Recognition of a bacterial glyoxalase by a designed nanobody

The target is a bacterial glyoxalase, with the sequence: MSDLLFIAASPYQDDVLNLPVKDLDIAIPFYEDFMGFQVLERTEDPHKRAILWQQDVKIGLAENGGNPEEEGSYFKVSSVQAAFDFFSANGLKKCENASLSEQINDDGIFFIVAPDRLCYCFGEE

The starting design is a nanobody of 115 residues: QLQLVESGGGLVQAGGSMRLSCAASRNIRPYELGWHRQAPGKQRELVAKISHKNTYYADSVKGRFTISRDNTKNTVYLQMNSLKVEDTAVYYCAADLEPMGRSYWGQGTQVTVSS

Here is the predicted structure of the unmutated complex.
Amino acid sequence: MSDLLFIAASPYQDDVLNLPVKDLDIAIPFYEDFMGFQVLERTEDPHKRAILWQQDVKIGLAENGGNPEEEGSYFKVSSVQAAFDFFSANGLKKCENASLSEQINDDGIFFIVAPDRLCYCFGEE
Amino acid sequence: QLQLVESGGGLVQAGGSMRLSCAASRNIRPYELGWHRQAPGKQRELVAKISHKNTYYADSVKGRFTISRDNTKNTVYLQMNSLKVEDTAVYYCAADLEPMGRSYWGQGTQVTVSS
Repeated sequence: MSDLLFIAASPYQDDVLNLPVKDLDIAIPFYEDFMGFQVLERTEDPHKRAILWQQDVKIGLAENGGNPEEEGSYFKVSSVQAAFDFFSANGLKKCENASLSEQINDDGIFFIVAPDRLCYCFGEE
Repeated sequence: QLQLVESGGGLVQAGGSMRLSCAASRNIRPYELGWHRQAPGKQRELVAKISHKNTYYADSVKGRFTISRDNTKNTVYLQMNSLKVEDTAVYYCAADLEPMGRSYWGQGTQVTVSS
């Protein structure tokens, strides 16, 4: 596997550590199995929440009542082609309720929509 | 949710220039951004669109209008030169999160070009 580096996460809202999901336990396996994240910690107060981590980049999933269709993260990565190849090789398109862009677009980005409807954008800038 | 606020509209004489700004309430990098306009009695039409690297312009404005974006200020601009009376319209800023099929719109700013 090429040296893909996750460099940063930038929220669509103010806080990438509290992205909304309806059911944390249902949501986490996608990130572990297809996106290469690991759970660092879980908390339950004031609501169920997990911090997920890949290299130096963290995101959080939280049962906070928010709308996942309006939320997500922009991920800055070392190589958008390496990221796209990584997710393609992980079989992300086999996940029935998720999507991966058909290709890296002319702007040098691609998207993943998670089963919980959170939208992730990947780019080098 | 994403909020867009236009500014910079007003009255200008034909042949003049004007710059519209659109301030976004959050990170604009995932969005395709654009300007639309609606003249009295007409349907709203796309004027210009910008992604990260690519721009599109309606034929009626090519060479006269320039769209740009500043991702660090979460702002998109429309520089309008050589204005014509036909450019009179309410101009709307729009942001599209294409994979989710969601669009966000500003309230619009009036541009009036007098002869």

Residues are numbered sequentially along each chain, not by an antibody scheme. All structures and effects on binding described here are computed predictions, not laboratory measurements.

The starting design uses all three of its binding loops. In CDR1, Arg26 and Pro30 lie against target Tyr12, Arg26 also hydrogen bonds to target Gln13, and Arg29 rests on target Tyr74. In CDR2, Ser51 through Asn54 gather around Asp107 in a target loop. In CDR3, Pro99 and Met100 cover a largely nonpolar strand surface that includes target Phe111, Val113 and Cys119, while Arg102 forms salt bridges with Glu69 and Glu70 in a target helix. This design is the first baseline, and any variant that outranks the baseline replaces it.

Trial 1. Swapping methionine 100 to leucine in CDR3 ranks lower. Leucine still touches target Glu69, Val113 and Cys119, but loses methionine's contact with target Arg117. Both side chains are nonpolar, so the shorter reach and branched shape of leucine are the likely cause.

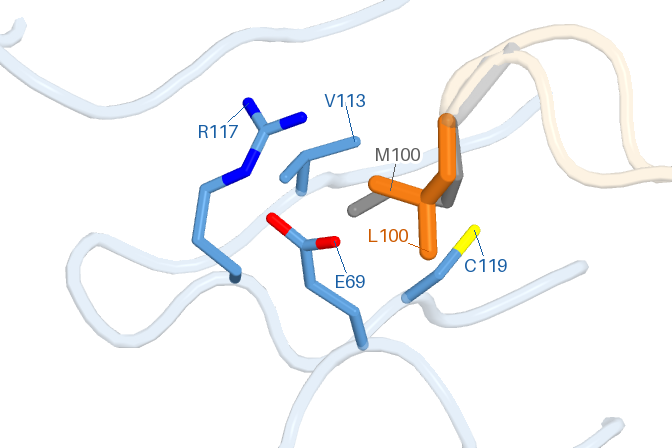
Methionine 100 to leucine, with the old side chain gray, the new one orange, and target Glu69, Val113, Arg117 and Cys119 blue. Dashes in these pictures mark polar contacts in a single prediction; only those that persist from model to model count as bonds in the text.

Trial 2. With leucine 97 to threonine in CDR3, computed binding goes down sharply. Leucine only grazes target Tyr12, Phe111 and Cys119, yet the variant cannot be placed reliably on the target. A small polar residue may fail to support the loop over this nonpolar surface.

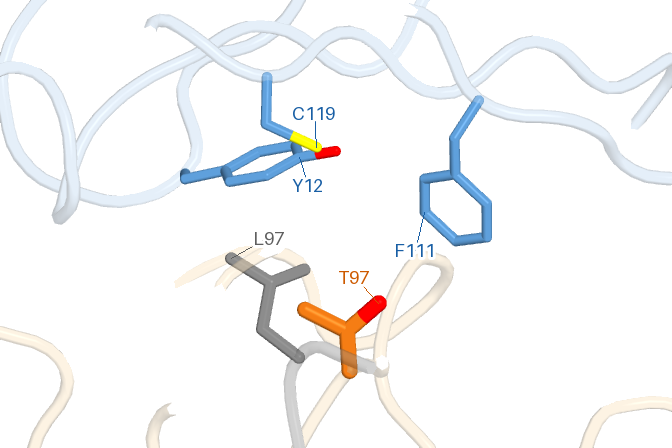
Leucine 97 to threonine, near target Tyr12, Phe111 and Cys119.

Trial 3. Two CDR3 swaps, leucine 97 to tyrosine and arginine 102 to histidine, together rank far lower. No dependable arrangement of the complex emerges. Tyrosine adds bulk, and the shorter, mostly neutral histidine is unlikely to reproduce the salt bridges to target Glu69 and Glu70, but this trial cannot separate the two effects.

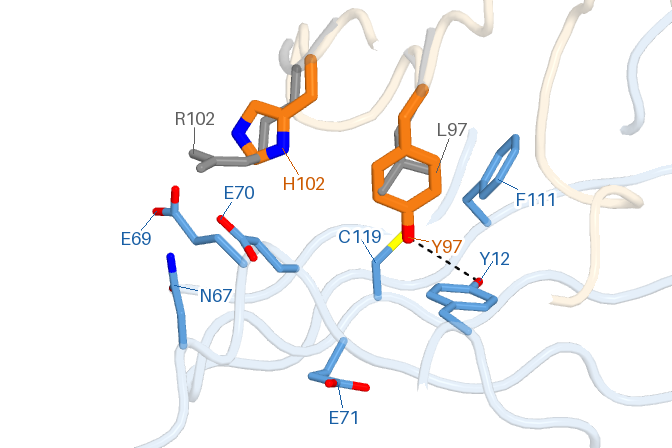
Leucine 97 to tyrosine and arginine 102 to histidine, with target Tyr12, Glu69, Glu70, Phe111 and Cys119.

Trial 4. Changing lysine 53 to arginine in CDR2 leaves the ranking about level, so lysine stays. A backbone hydrogen bond to target Asp107 gives way to packing against the same residue, and binder Gln1 gains a backbone hydrogen bond to target Gln13. The positive charge is preserved, and the small exchanges appear to balance.

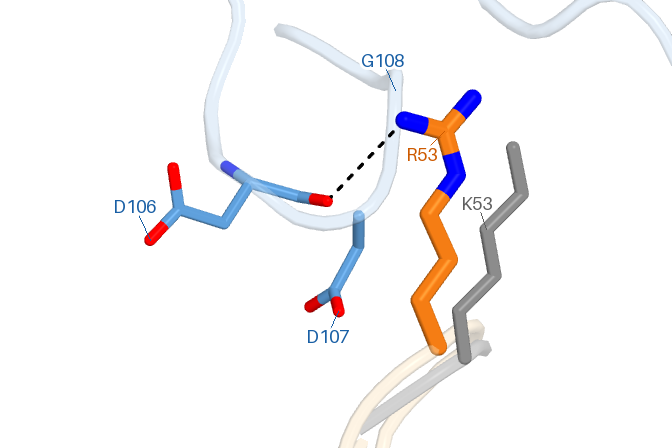
Lysine 53 to arginine, beside target Asp106, Asp107 and Gly108.

Trial 5. When leucine 97 to tyrosine is made alone, the modelled interface deteriorates severely. Again the nanobody finds no reliable placement, so this swap is enough to cause a loss like that in trial 3. With threonine also disfavored, the position seems to need a nonpolar side chain of moderate size.

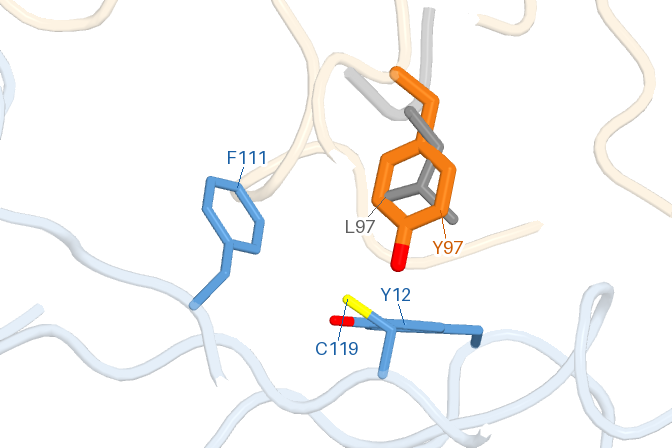
Leucine 97 to tyrosine, near target Tyr12, Phe111 and Cys119.

Trial 6. Arginine 26 to asparagine in CDR1, combined with serine 51 to glycine in CDR2, ranks higher and sets a new baseline. Asn26 keeps the packing on target Tyr12 and Gln13 and hydrogen bonds to the latter's backbone. Gly51 gives up serine's hydrogen bond to target Asp107, while binder Asn54 and Gln1 gain backbone hydrogen bonds to target Asp107 and Gln13, respectively. Smaller residues may let the loops settle closer, though neither swap can be credited alone.

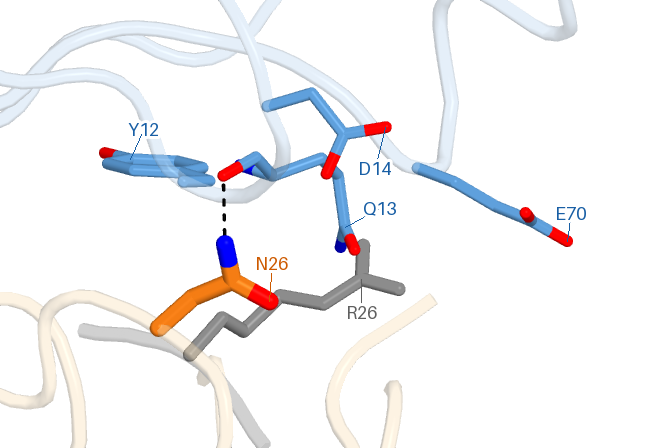
Arginine 26 to asparagine, with target Tyr12, Gln13, Asp14 and Glu70.

Trial 7. On this baseline, lysine 53 to arginine leaves computed binding essentially unchanged and is not kept. Either residue lies against target Asp107 and hydrogen bonds to it through the backbone, which needs no particular side chain. Added packing between binder Arg102 and target Glu70 brings no evident benefit.

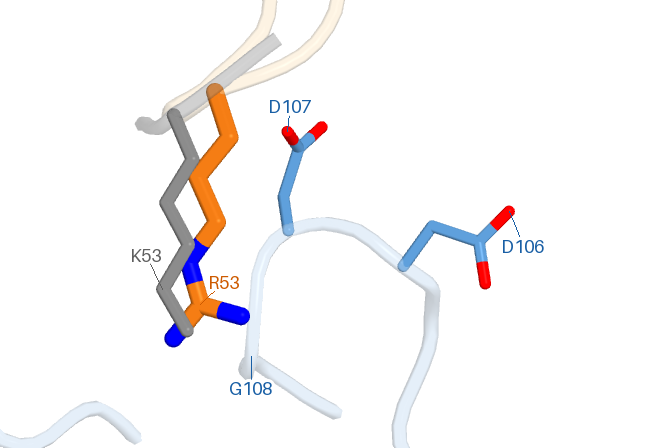
Lysine 53 to arginine, next to target Asp106, Asp107 and Gly108.

Trial 8. With asparagine 54 to threonine in CDR2, the modelled interface improves, and the swap is carried forward. The hydrogen bond to the backbone of target Asp106 is lost, but threonine packs against target Asp106 and Asp107, keeps the backbone bond to Asp107 and adds another hydrogen bond to it. Its compact, hydroxyl-bearing side chain seems to suit this acidic loop. A close approach of like charges, binder Glu32 and target Asp107, also disappears.

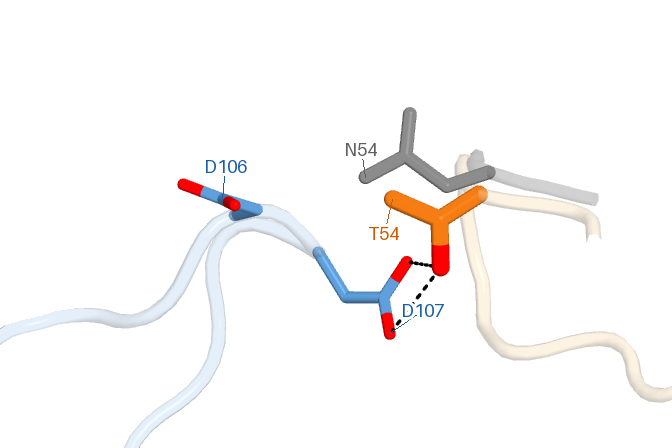
Asparagine 54 to threonine, beside target Asp106 and Asp107.

Trial 9. Glycine 51 to histidine and histidine 52 to methionine, both in CDR2, rank lower as a pair. His51 now presses on target Asp107, and Met52 trades contact with target Ile109 for target Glu125. Binder Thr54 loses its packing on target Asp106, although framework Asn71 gains a hydrogen bond to target Glu125. Crowding at position 51 or loss of the ring at 52 could be responsible.

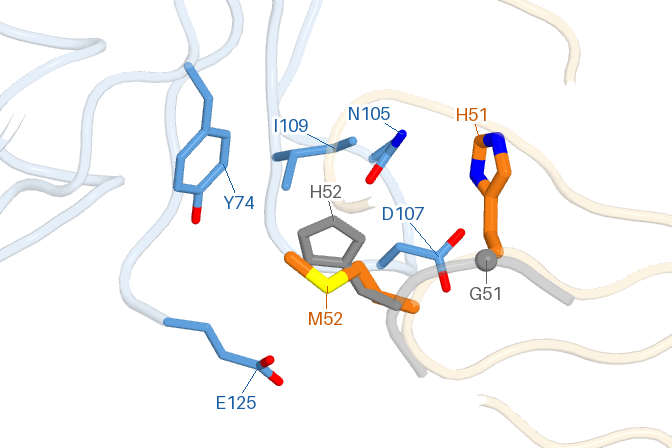
Glycine 51 to histidine and histidine 52 to methionine, with target Tyr74, Asp107, Ile109 and Glu125.

Trial 10. Methionine 100 to arginine makes no clear difference to the ranking, and methionine remains. Arginine forms a salt bridge with target Glu69 and hydrogen bonds to the backbone of target Pro68, Glu69, Glu71 and Arg117. However, it leaves target Val113 and Cys119 and brings its charge close to that of Arg117. The polar gains plausibly just offset the repulsion and lost nonpolar packing.

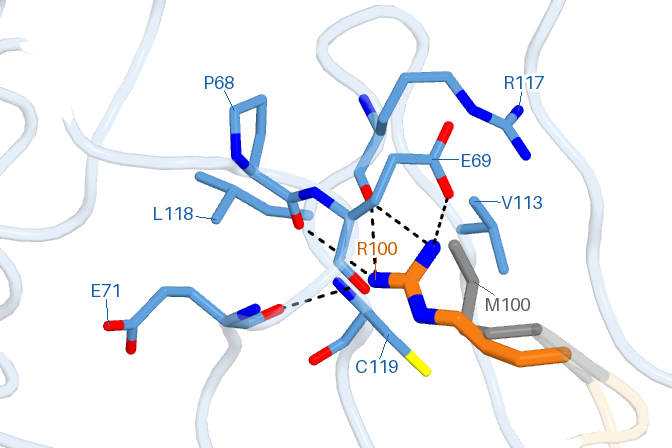
Methionine 100 to arginine, among target Pro68, Glu69, Glu71, Val113, Arg117 and Cys119.

Trial 11. After proline 30 to tyrosine in CDR1, computed binding goes down steeply. Tyrosine retains the contacts with target Tyr12 and Cys121 and adds target Ser73 and Tyr74. Yet hydrogen bonds vanish from binder Leu2 and Asn26 to target Gln13, and from binder Asn27 to target Ser10. The large ring, or the loss of proline's rigidity, probably shifts the loop.

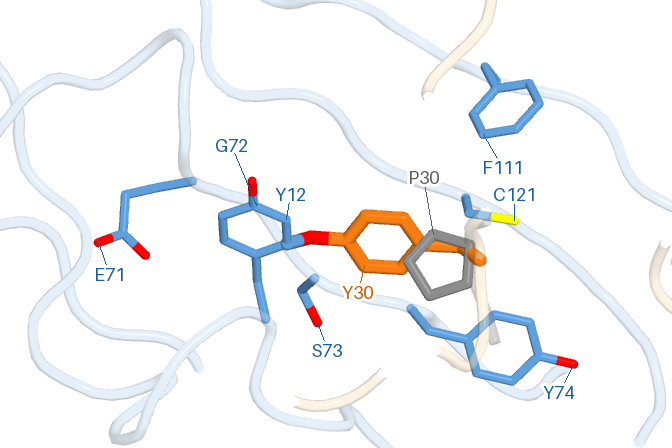
Proline 30 to tyrosine, with target Tyr12, Ser73, Tyr74 and Cys121.

Trial 12. Swapping arginine 29 to leucine in CDR1 ranks higher, and Leu29 joins the baseline. Both side chains rest on target Tyr74, but leucine may cover the ring without the cost of partly burying a charge. Elsewhere, binder Asn71 gains a hydrogen bond to target Glu125, and binder Glu32 again comes near target Asp107, an apparently tolerable repulsion.

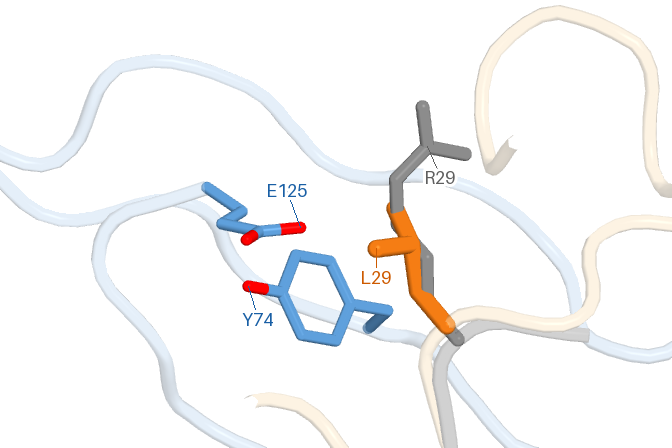
Arginine 29 to leucine, near target Tyr74 and Glu125.

Trial 13. With leucine 29 to tyrosine and arginine 102 to isoleucine, the modelled interface deteriorates. Tyr29 still meets target Tyr74, though binder His52 no longer does. Ile102 touches target Glu69 and Glu70 but cannot make arginine's salt bridges or its hydrogen bond to the Glu69 backbone. Lost charge pairing is a plausible cause, but the tyrosine may contribute.

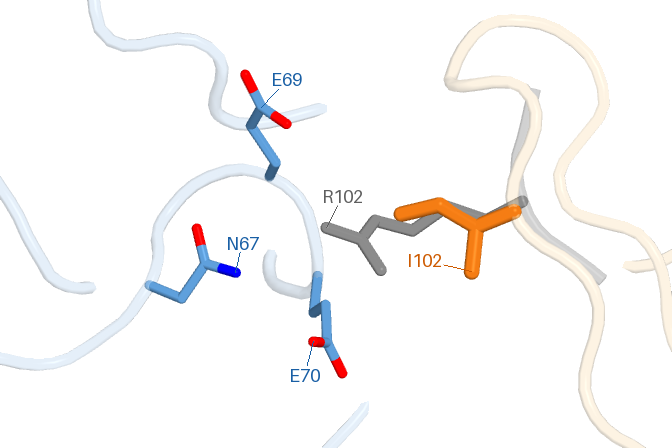
Arginine 102 to isoleucine, beside target Asn67, Glu69 and Glu70.

Trial 14. Histidine 52 to alanine in CDR2 sends computed binding down. Alanine preserves the packing and backbone hydrogen bond with target Asp107 but falls short of target Tyr74 and Ile109. The histidine ring thus appears useful for spanning the gap between the target's loop and strand.

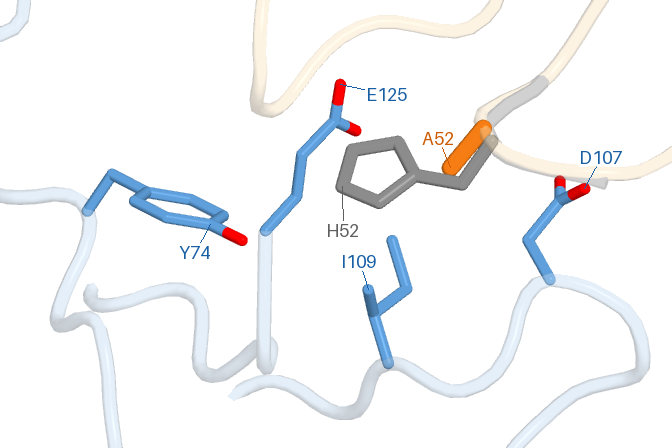
Histidine 52 to alanine, with target Tyr74, Asp107, Ile109 and Glu125.

Trial 15. Lysine 53 to arginine, now alongside Leu29 and Thr54, ranks about even with the baseline and is not adopted. Its contacts with target Asp107 are unaltered. Target Glu125 gains packing from binder His52 and loses the hydrogen bond from binder Asn71.

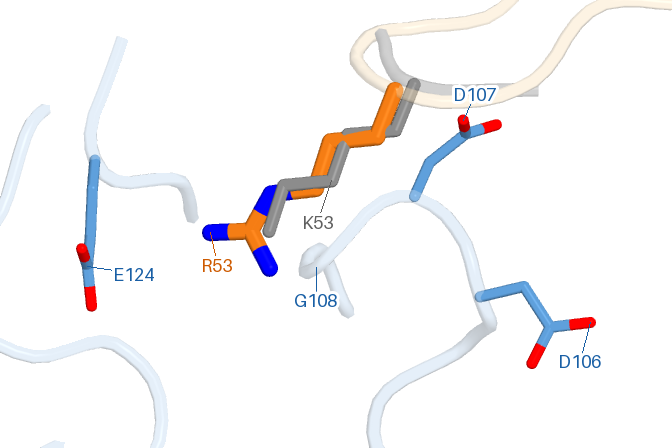
Lysine 53 to arginine, near target Asp106, Asp107, Gly108 and Glu124.

Trial 16. Glycine 51 to glutamine together with arginine 102 to serine ranks far lower. Gln51 lies against target Asp107 and Ile109, while binder His52 loses contact with target Tyr74 and Ile109. Ser102 only brushes target Glu69, and the salt bridges are gone. Displacement in CDR2 and lost charge in CDR3 may both matter, in unknown proportions.

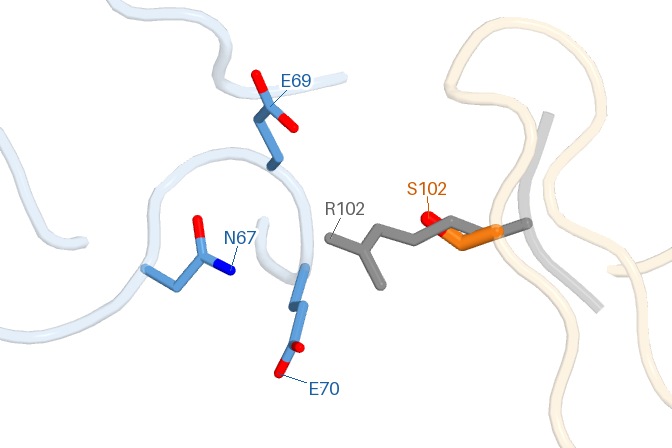
Arginine 102 to serine, beside target Asn67, Glu69 and Glu70.

The best design is the baseline set in trial 12, which carries arginine 26 to asparagine, arginine 29 to leucine, serine 51 to glycine and asparagine 54 to threonine. It ranks far higher than the start, and its interface is predicted with confidence.

Its sequence is: QLQLVESGGGLVQAGGSMRLSCAASNNILPYELGWHRQAPGKQRELVAKIGHKTTYYADSVKGRFTISRDNTKNTVYLQMNSLKVEDTAVYYCAADLEPMGRSYWGQGTQVTVSS

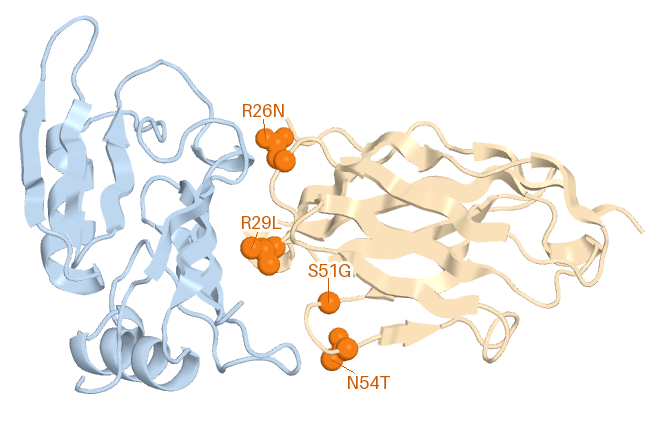
The whole final complex, with the target pale blue, the binder pale orange and the side chains that differ from the start as orange spheres.

Against the target's strands, the predictions favor nonpolar binder side chains of fitting shape: leucine at 29 on target Tyr74, proline at 30 and leucine at 97 beside target Tyr12, and a long methionine at 100 across target Val113 and Cys119. Arginine does about as well at 100 through polar contacts. Binder Pro99 covers target Phe111 but is untested.

At the polar sites, they favor threonine at 54 and histidine at 52 around target Asp107, with either lysine or arginine at 53. Asparagine at 26, by target Gln13, and glycine at 51 are favored as a pair. Keeping position 51 small and Arg102 facing target Glu69 and Glu70 also looks preferable, though that evidence comes only from combined swaps.

The predictions argue most strongly against tyrosine at 30 and threonine or tyrosine at 97, and also against shortening the side chains at 52 and 100. Added contacts are best avoided where they cost neighboring residues their own hydrogen bonds and packing.